Nanobody substitutions against an Acidihalobacter TfoX N-terminal domain

The nanobody covered one face of a helix near the start of the Acidihalobacter TfoX N-terminal domain-containing protein, along with a neighbouring strand. All structures and binding effects here were predicted from modelled interfaces, and none was measured.

Target sequence: MAKPHPDSEFVAYVLELMQPLGPVRARRMFGGHGLFLDDRMFALIVHGTLYLKTDDQNRKAFERHGLPPFSYTARNRVVSIAYHQAPEDSLEDADAMRAWAQSARAASLRAAR

Starting nanobody: QVQLQESGGGLVQAGGSLRLSCTVSGRTDNTTLMGWFRQAAGKGREFVAAMNRSGDKTYHTDSVKGRFTISKDSAKNTMYLQMNSLKPEDTAVYYCAHRYLDDDDGIITLKYNWGQGTQVTVSS

Computed backbone of the complex, before any changes:
């Protein structure tokens, strides 16, 4: 029997929580999933962890909660990108998810300008 | 393609019990959740209980905890909802639901397949 992707149940759970934002779509990328609205990525799931898009306007809220950026190694260097781990309460409460995901959505829209 | 066939609904007095069954055919796809939802007249569809693919994690909405139990028989491809201590507020059409990730050329979206529904009526 073919095995599903290890994150598939978590991806489904996150997509369920994010439905109030609109038609969120996922695409596989680098062993995880990018989450998109209107063809703009605003979130990332890697190894069962959700990361949300940040920029200069919303990053401090994540930093105050001790939420680190997503990092990976490329060409023998550690690269951090502007996606920070989502707070635990966003995964437990739909109203919290809506607020944090809308902040990430706003950051993604600002980046596209 | 997944087809879902519910059975076991009916009329029961308050305090009574029913067991709903959902037989699944064609189920070989990217299932992430199986469960039960209900819809009372004039209201939206609401979550009742669910289990993950392996069946080792189960979930129940607060109003049914301790009264309803979700389970499965993998050999029969059948999921059950045991409903005890039924209340008039449990009156609804109950739907078996199959949640899956649809992959259309690399674009992944969350989707549900639904059964036809079975009426549960709890009289005072």
């Amino acid at each position: 029997m073919a095995k599903p992707h290890p994150d598939s149940e978590f991806v489904a759970y996150v997509l369920e929580l994010m439905q109030p934002l609109g038609p969120v779509r996922a695409r596989r990328m680098f062993g995880g999933h990018g989450l998109f609205l209107d063809d703009r990525m605003f979130a990332l799931i890697v190894h069962g962890t959700l990361y949300l898009k940040t920029d200069d306007q919303n990053r401090k809220a994540f930093e105050r909660h001790g939420l680190p950026p997503f990092s990976y190694t490329a060409r023998n260097r550690v690269v951090s990108i502007a996606y920070h781990q989502a707070p635990e309460d966003s995964l437990e409460d739909a109203d919290a998810m809506r607020a944090w995901a809308q902040s990430a959505r706003a950051a993604s829209l600002r980046a596209a300008r | 393609q997944v087809q879902l066939q519910e059975s076991g609904g009916g009329l029961v007095q308050a305090g009574g019990s029913l067991r709903l069954s959902c037989t699944v055919s064609g189920r070989t796809d990217n299932t992430t959740l199986m469960g039960w939802f209900r819809q009372a007249a004039g209201k939206g569809r609401e979550f009742v209980a669910a289990m993950n693919r392996s069946g080792d994690k189960t979930y129940h909405t607060d109003s049914v905890k301790g009264r309803f139990t979700i389970s499965k028989d993998s050999a029969k491809n059948t999921m059950y909802l045991q409903m005890n201590s039924l209340k008039p507020e449990d009156t609804a059409v109950y739907y078996c639901a199959h949640r899956y990730l649809d992959d259309d050329d690399g674009i992944i979206t969350l989707k549900y397949n639904w059964g036809q529904g079975t009426q549960v009526t709890v009289s005072s």

Numbering runs sequentially along each chain rather than following an antibody scheme. The target helix presented S8, E9, V11, A12, L15 and E16, and the strand presented R25 and A26. Each step altered the baseline, meaning the best nanobody so far, and its substitutions were dropped unless noted.

In step 1, the L101Y variant lost much of its predicted binding strength against the baseline. L101, in the nanobody's CDR3, had rested on target S8, V11 and A12, whereas the variant could not be placed reliably. A tyrosine ring was probably too bulky for this shallow patch.

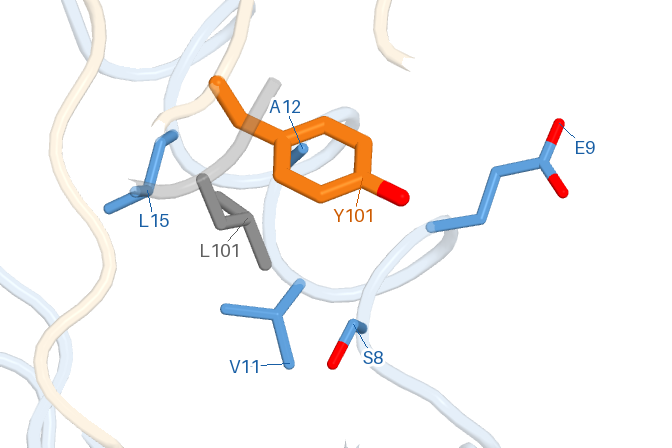
L101Y near target S8, V11 and A12, with the old side chain gray, the new one orange and target residues blue. Throughout, dashed lines are the polar contacts of just the one model drawn; only those that persist from model to model count as bonds in the text.

With Y112D in step 2, predicted binding appeared greatly diminished. The CDR3 tyrosine had hydrogen-bonded to target E16, and no dependable arrangement emerged with aspartate. A negative charge near that glutamate may have been repelled.

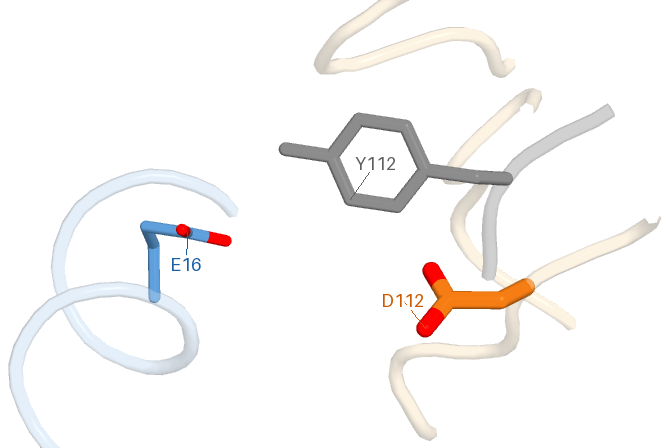
Y112D with target E16.

The expected effect of N52Y/L101F on affinity, in step 3, was strongly detrimental. N52 in CDR2 had only grazed target E9, while L101 had lain on the helix. The variant's placement was uncertain. Another ring at 101 fitted the crowding explanation, though either substitution could have been responsible.

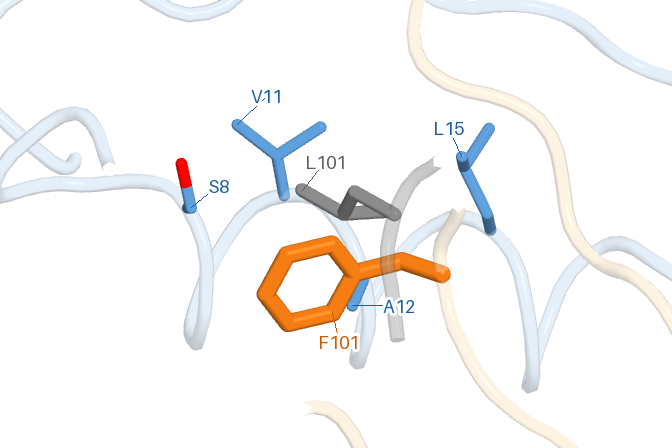
L101F beside target S8, V11, A12 and L15.

Step 4 introduced T109Q/L110M, with a large predicted loss in complex formation. In CDR3, T109 had leaned on target R25, and L110 on A12, L15 and E16. No convincing complex formed in the model, perhaps because the longer, more flexible side chains fitted less snugly.

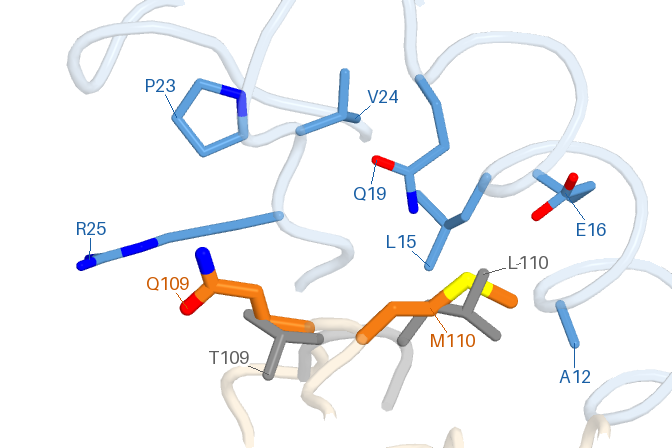
T109Q/L110M among target A12, L15, E16 and R25.

In step 5, the T32L/Y112S variant gained predicted strength and became the baseline. Leucine at 32, in CDR1, touched target S8, E9 and A12 as threonine had, while serine at 112 gave up the hydrogen bond to E16. The nanobody shifted, bringing its L33 onto target A12 and Y13 and its framework F37 onto E16. Its R53 lost a backbone hydrogen bond to E9, and its R99 left A12. Neither substitution could be credited alone, but the tyrosine's hydrogen bond was evidently dispensable in this arrangement.

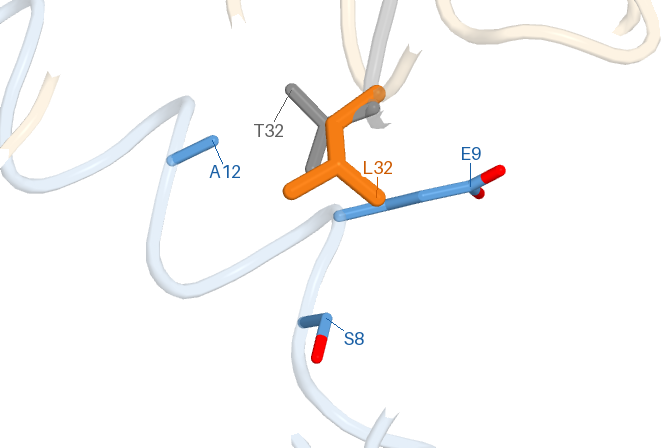
T32L beside target S8, E9 and A12.

With L32V/R99L in step 6, predicted binding appeared enhanced, and both were carried forward. Valine kept target E9 and A12 but no longer reached S8. R99 in CDR3 had by then formed a salt bridge with target E16, whereas leucine made no consistent contact. Elsewhere, nanobody I108 gained target R28, F47 left E16, and framework D62 moved away from the like charge of target D93. That relief may have helped, but the contacts did not clearly explain the gain.

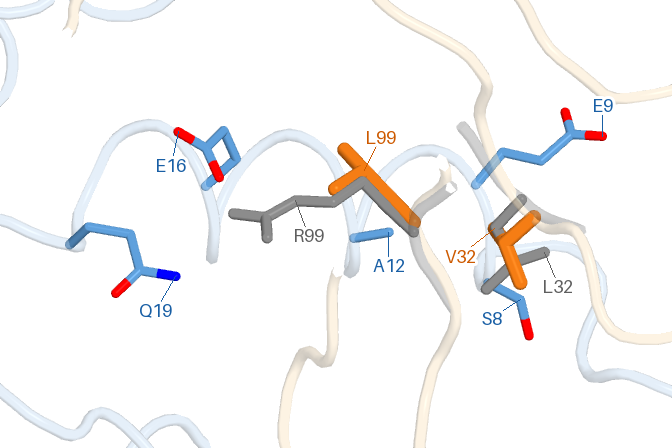
L32V/R99L with target S8, E9, A12, E16 and Q19.

The expected effect of L33K/G106S, in step 7, was highly detrimental to affinity. L33 had covered target A12 and Y13, and G106 in CDR3 had skimmed A26, R27 and R28. The variant had no trustworthy placement. Lysine may have put charge on a nonpolar patch, or serine may have constrained the loop.

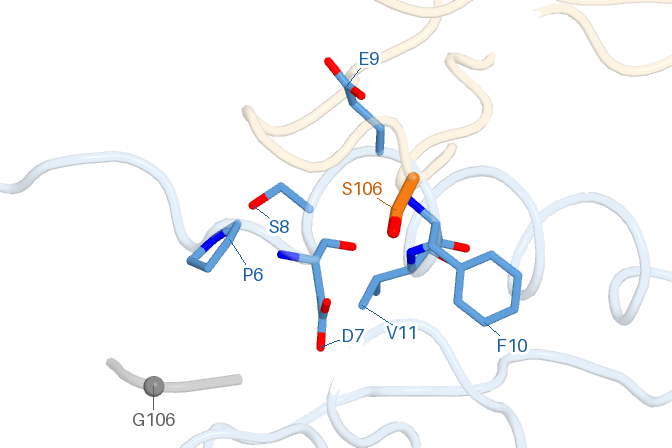
G106S laid onto the earlier design's pose, near target D7, S8, E9 and F10.

Step 8 brought N52Y/T109Y and a large predicted loss in complex formation. Nanobody N52 now hydrogen-bonded to target E9, and T109 still lay against R25. The model could not settle on a position for the variant, plausibly because one or both rings lacked room.

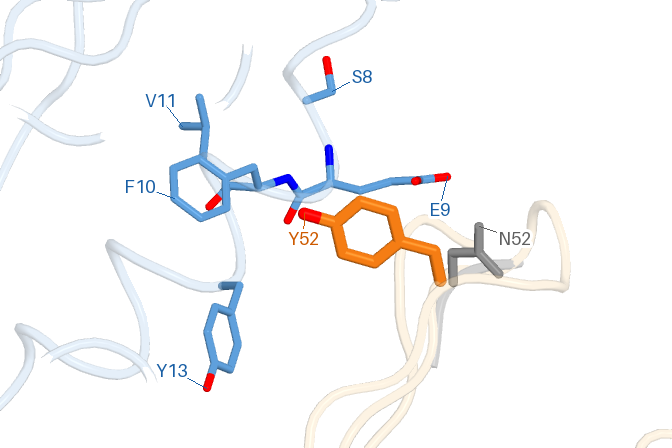
N52Y laid onto the earlier design's pose, near target S8, E9 and Y13.

In step 9, the K57H/L101D variant lost much predicted strength against the baseline. K57 in CDR2 had only brushed target E9, and the variant's orientation was unresolved. Aspartate at 101 would put charge against nonpolar target V11 and A12, making it the likelier, though unproven, cause.

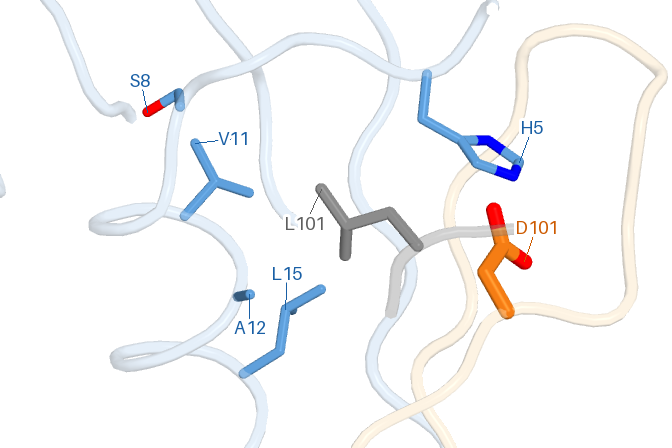
L101D beside target S8, V11, A12 and L15.

With L101N/I108D in step 10, predicted binding appeared sharply diminished. I108 in CDR3 had lain against target A26 and R28, its backbone hydrogen-bonded to that of A26. No reliable complex emerged. Both substitutions made hydrophobic side chains polar, and any attraction between aspartate and target R28 apparently failed to compensate.

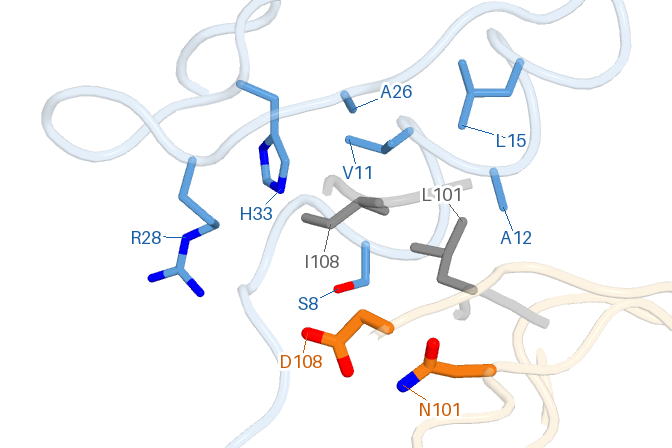
L101N/I108D laid onto the earlier design's pose, with target V11, A12, A26 and R28.

The expected effect of I107V/L110P on affinity, in step 11, was severely detrimental. I107 in CDR3 had rested on target R25, and L110 on the helix. The variant could not be positioned with confidence. Both replacements had less reach, and proline may also have distorted the loop.

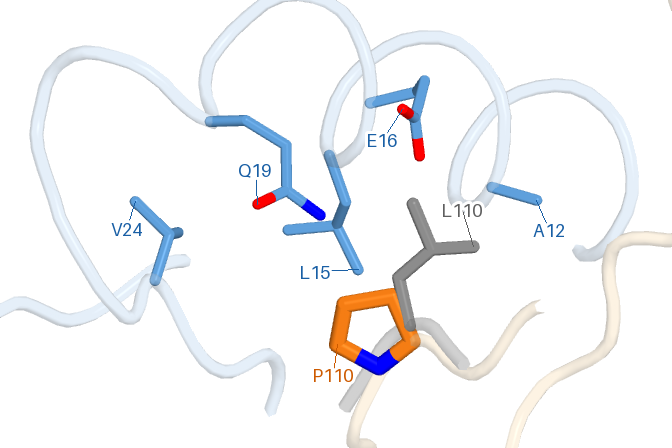
L110P near target A12, L15 and E16.

Step 12 combined V32R/L101I, with a large predicted loss in complex formation. Arginine kept target E9 and A12 and added contact with S8, including a hydrogen bond. Isoleucine, however, lost V11 and only grazed S8 and A12. Nanobody D62 also left target E92, and I108 left R28. Branching closer to the backbone may have kept isoleucine from lying where leucine had.

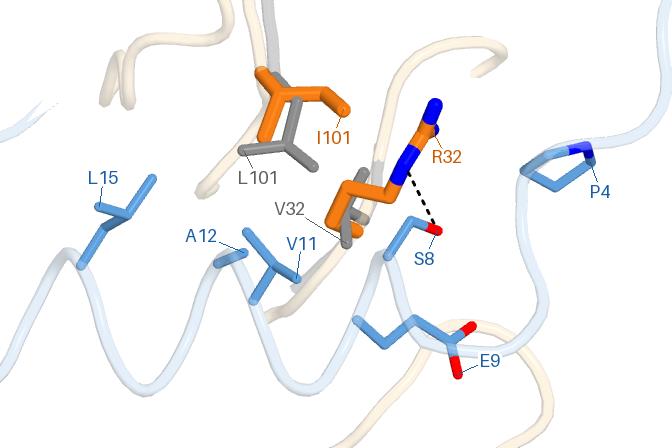
V32R/L101I with target P4, S8, E9, V11 and A12.

In step 13, the G106D variant lost a great deal of predicted strength. Glycine had hardly touched the target strand, yet aspartate left the nanobody without a credible placement. Such slight contacts did not explain the result, but the loop may have needed glycine's flexibility or small size.

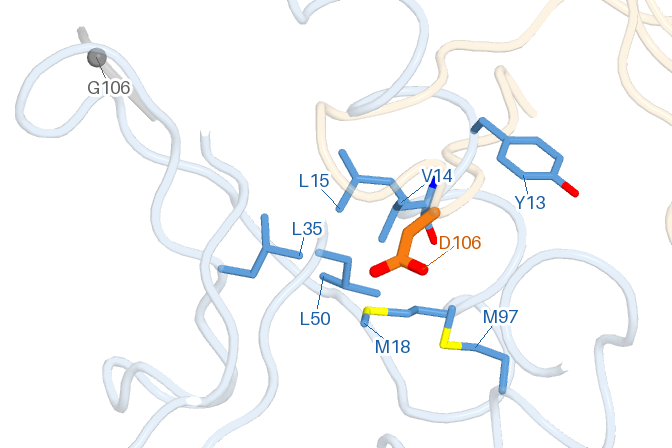
G106D laid onto the earlier design's pose, near target Y13, V14, L15 and M18.

With L101P/L110Y in step 14, predicted binding appeared heavily diminished. The two nanobody leucines had together covered the target helix from S8 to E16, and without them the arrangement was uncertain. Proline's rigidity, tyrosine's bulk or both could have spoiled that fit.

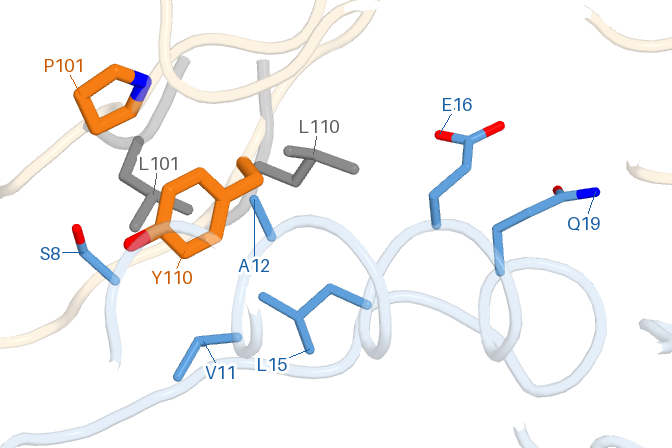
L101P/L110Y along target S8, V11, A12, L15 and E16.

The expected effect of V32R alone on affinity, in step 15, was beneficial, and it joined the baseline. Valine had touched target E9 and A12, while arginine also reached P4 and S8 and hydrogen-bonded to S8. Its length and polar tip seemed to suit this end of the helix. The result also pointed to L101I as the source of the loss in step 12.

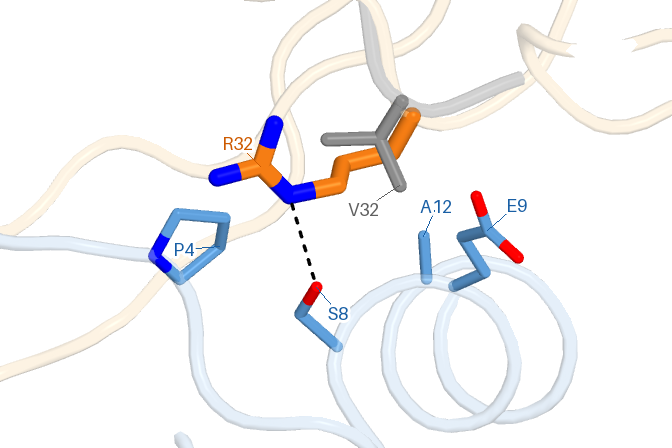
V32R beside target P4, S8, E9 and A12.

Step 16 introduced Y59T, with a large predicted loss in complex formation. Y59 in CDR2 had lain against target Y13, and the threonine variant had no well-defined position. The short side chain probably could not replace the broad contact of an aromatic ring.

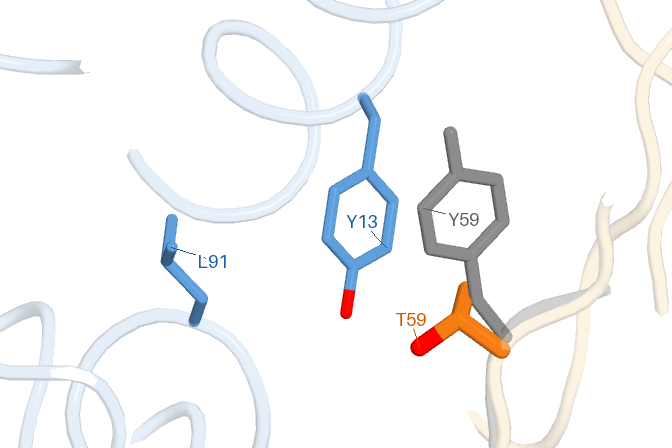
Y59T laid onto the earlier design's pose, with target Y13 and L91.

In step 17, the L33G variant lost much of its predicted strength against the baseline. Leucine had covered target A12 and Y13, whereas glycine made no lasting contact and the nanobody sat differently. This suggested that the leucine helped hold the orientation.

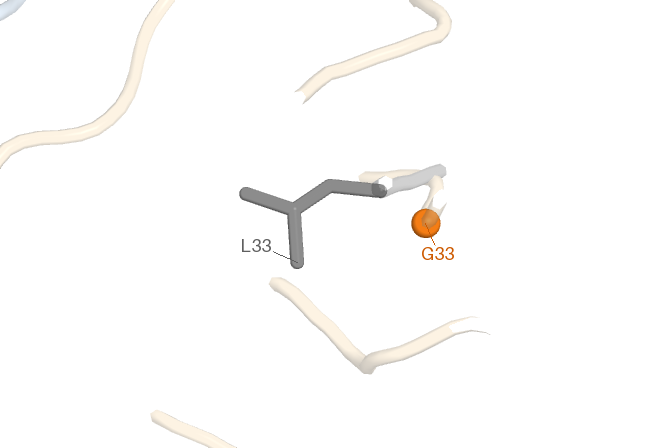
L33G, with the old binder laid onto the new pose and no target residue close enough to draw.

With I107L/L110Y in step 18, predicted binding appeared greatly diminished. Nanobody I107 had contacted target R25, and L110 had contacted A12, L15 and E16. The variant could not be placed convincingly. Tyrosine may have crowded the helix, although the altered branching at 107 could also have mattered.

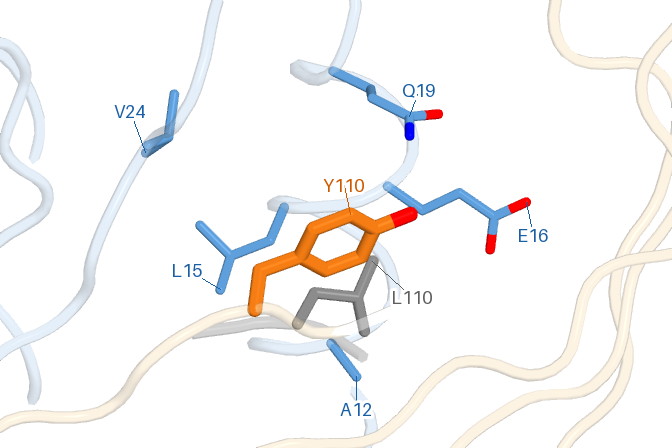
L110Y near target A12, L15, E16 and Q19.

The expected effect of I108S on affinity, in step 19, was detrimental. Serine kept the backbone hydrogen bond with target A26 but lost isoleucine's packing against it, and nanobody L101 slipped off V11. The hydrophobic side chain thus seemed to add something beyond the backbone pairing.

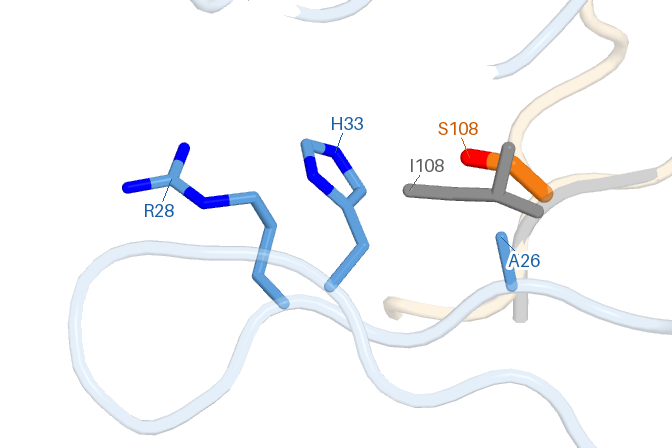
I108S with target A26, R28 and H33.

The best design overall came from step 15. It differed from the start by T32R/R99L/Y112S and was predicted to bind far better, with a confidently modelled interface.

Final nanobody: QVQLQESGGGLVQAGGSLRLSCTVSGRTDNTRLMGWFRQAAGKGREFVAAMNRSGDKTYHTDSVKGRFTISKDSAKNTMYLQMNSLKPEDTAVYYCAHLYLDDDDGIITLKSNWGQGTQVTVSS

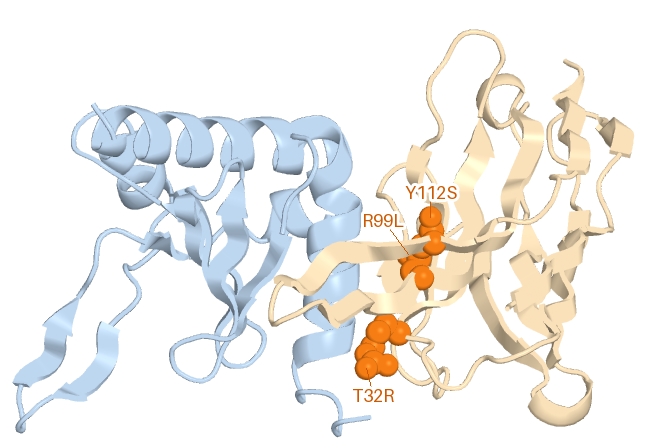
The whole final complex, with the target pale blue, the nanobody pale orange and side chains that differ from the start as orange spheres.

For this target, the predictions favored nonpolar cover around helix residue A12, supplied by nanobody leucines at 33, 101 and 110. They also favored arginine at 32 reaching target P4 and S8, and tyrosine at 59 against Y13. At the strand, they favored glycine at 106 and isoleucine at 108, whose backbone paired with target A26. Nanobody N52 hydrogen-bonded to target E9, and I107 and T109 lay on R25, but these three and L110 were only changed in pairs, so their individual roles remained less certain. Nanobody F37 and L99 finally lay against target E16, F47 lay against Y13, and K65 formed a salt bridge with E92.

The predictions disfavored every replacement tried at 101, even isoleucine, along with aspartate at 106 or 112 and small side chains at 33, 59 or 108. Overall, they favored closely fitting hydrophobic side chains on the helix, and did not require a salt bridge or hydrogen bond to target E16.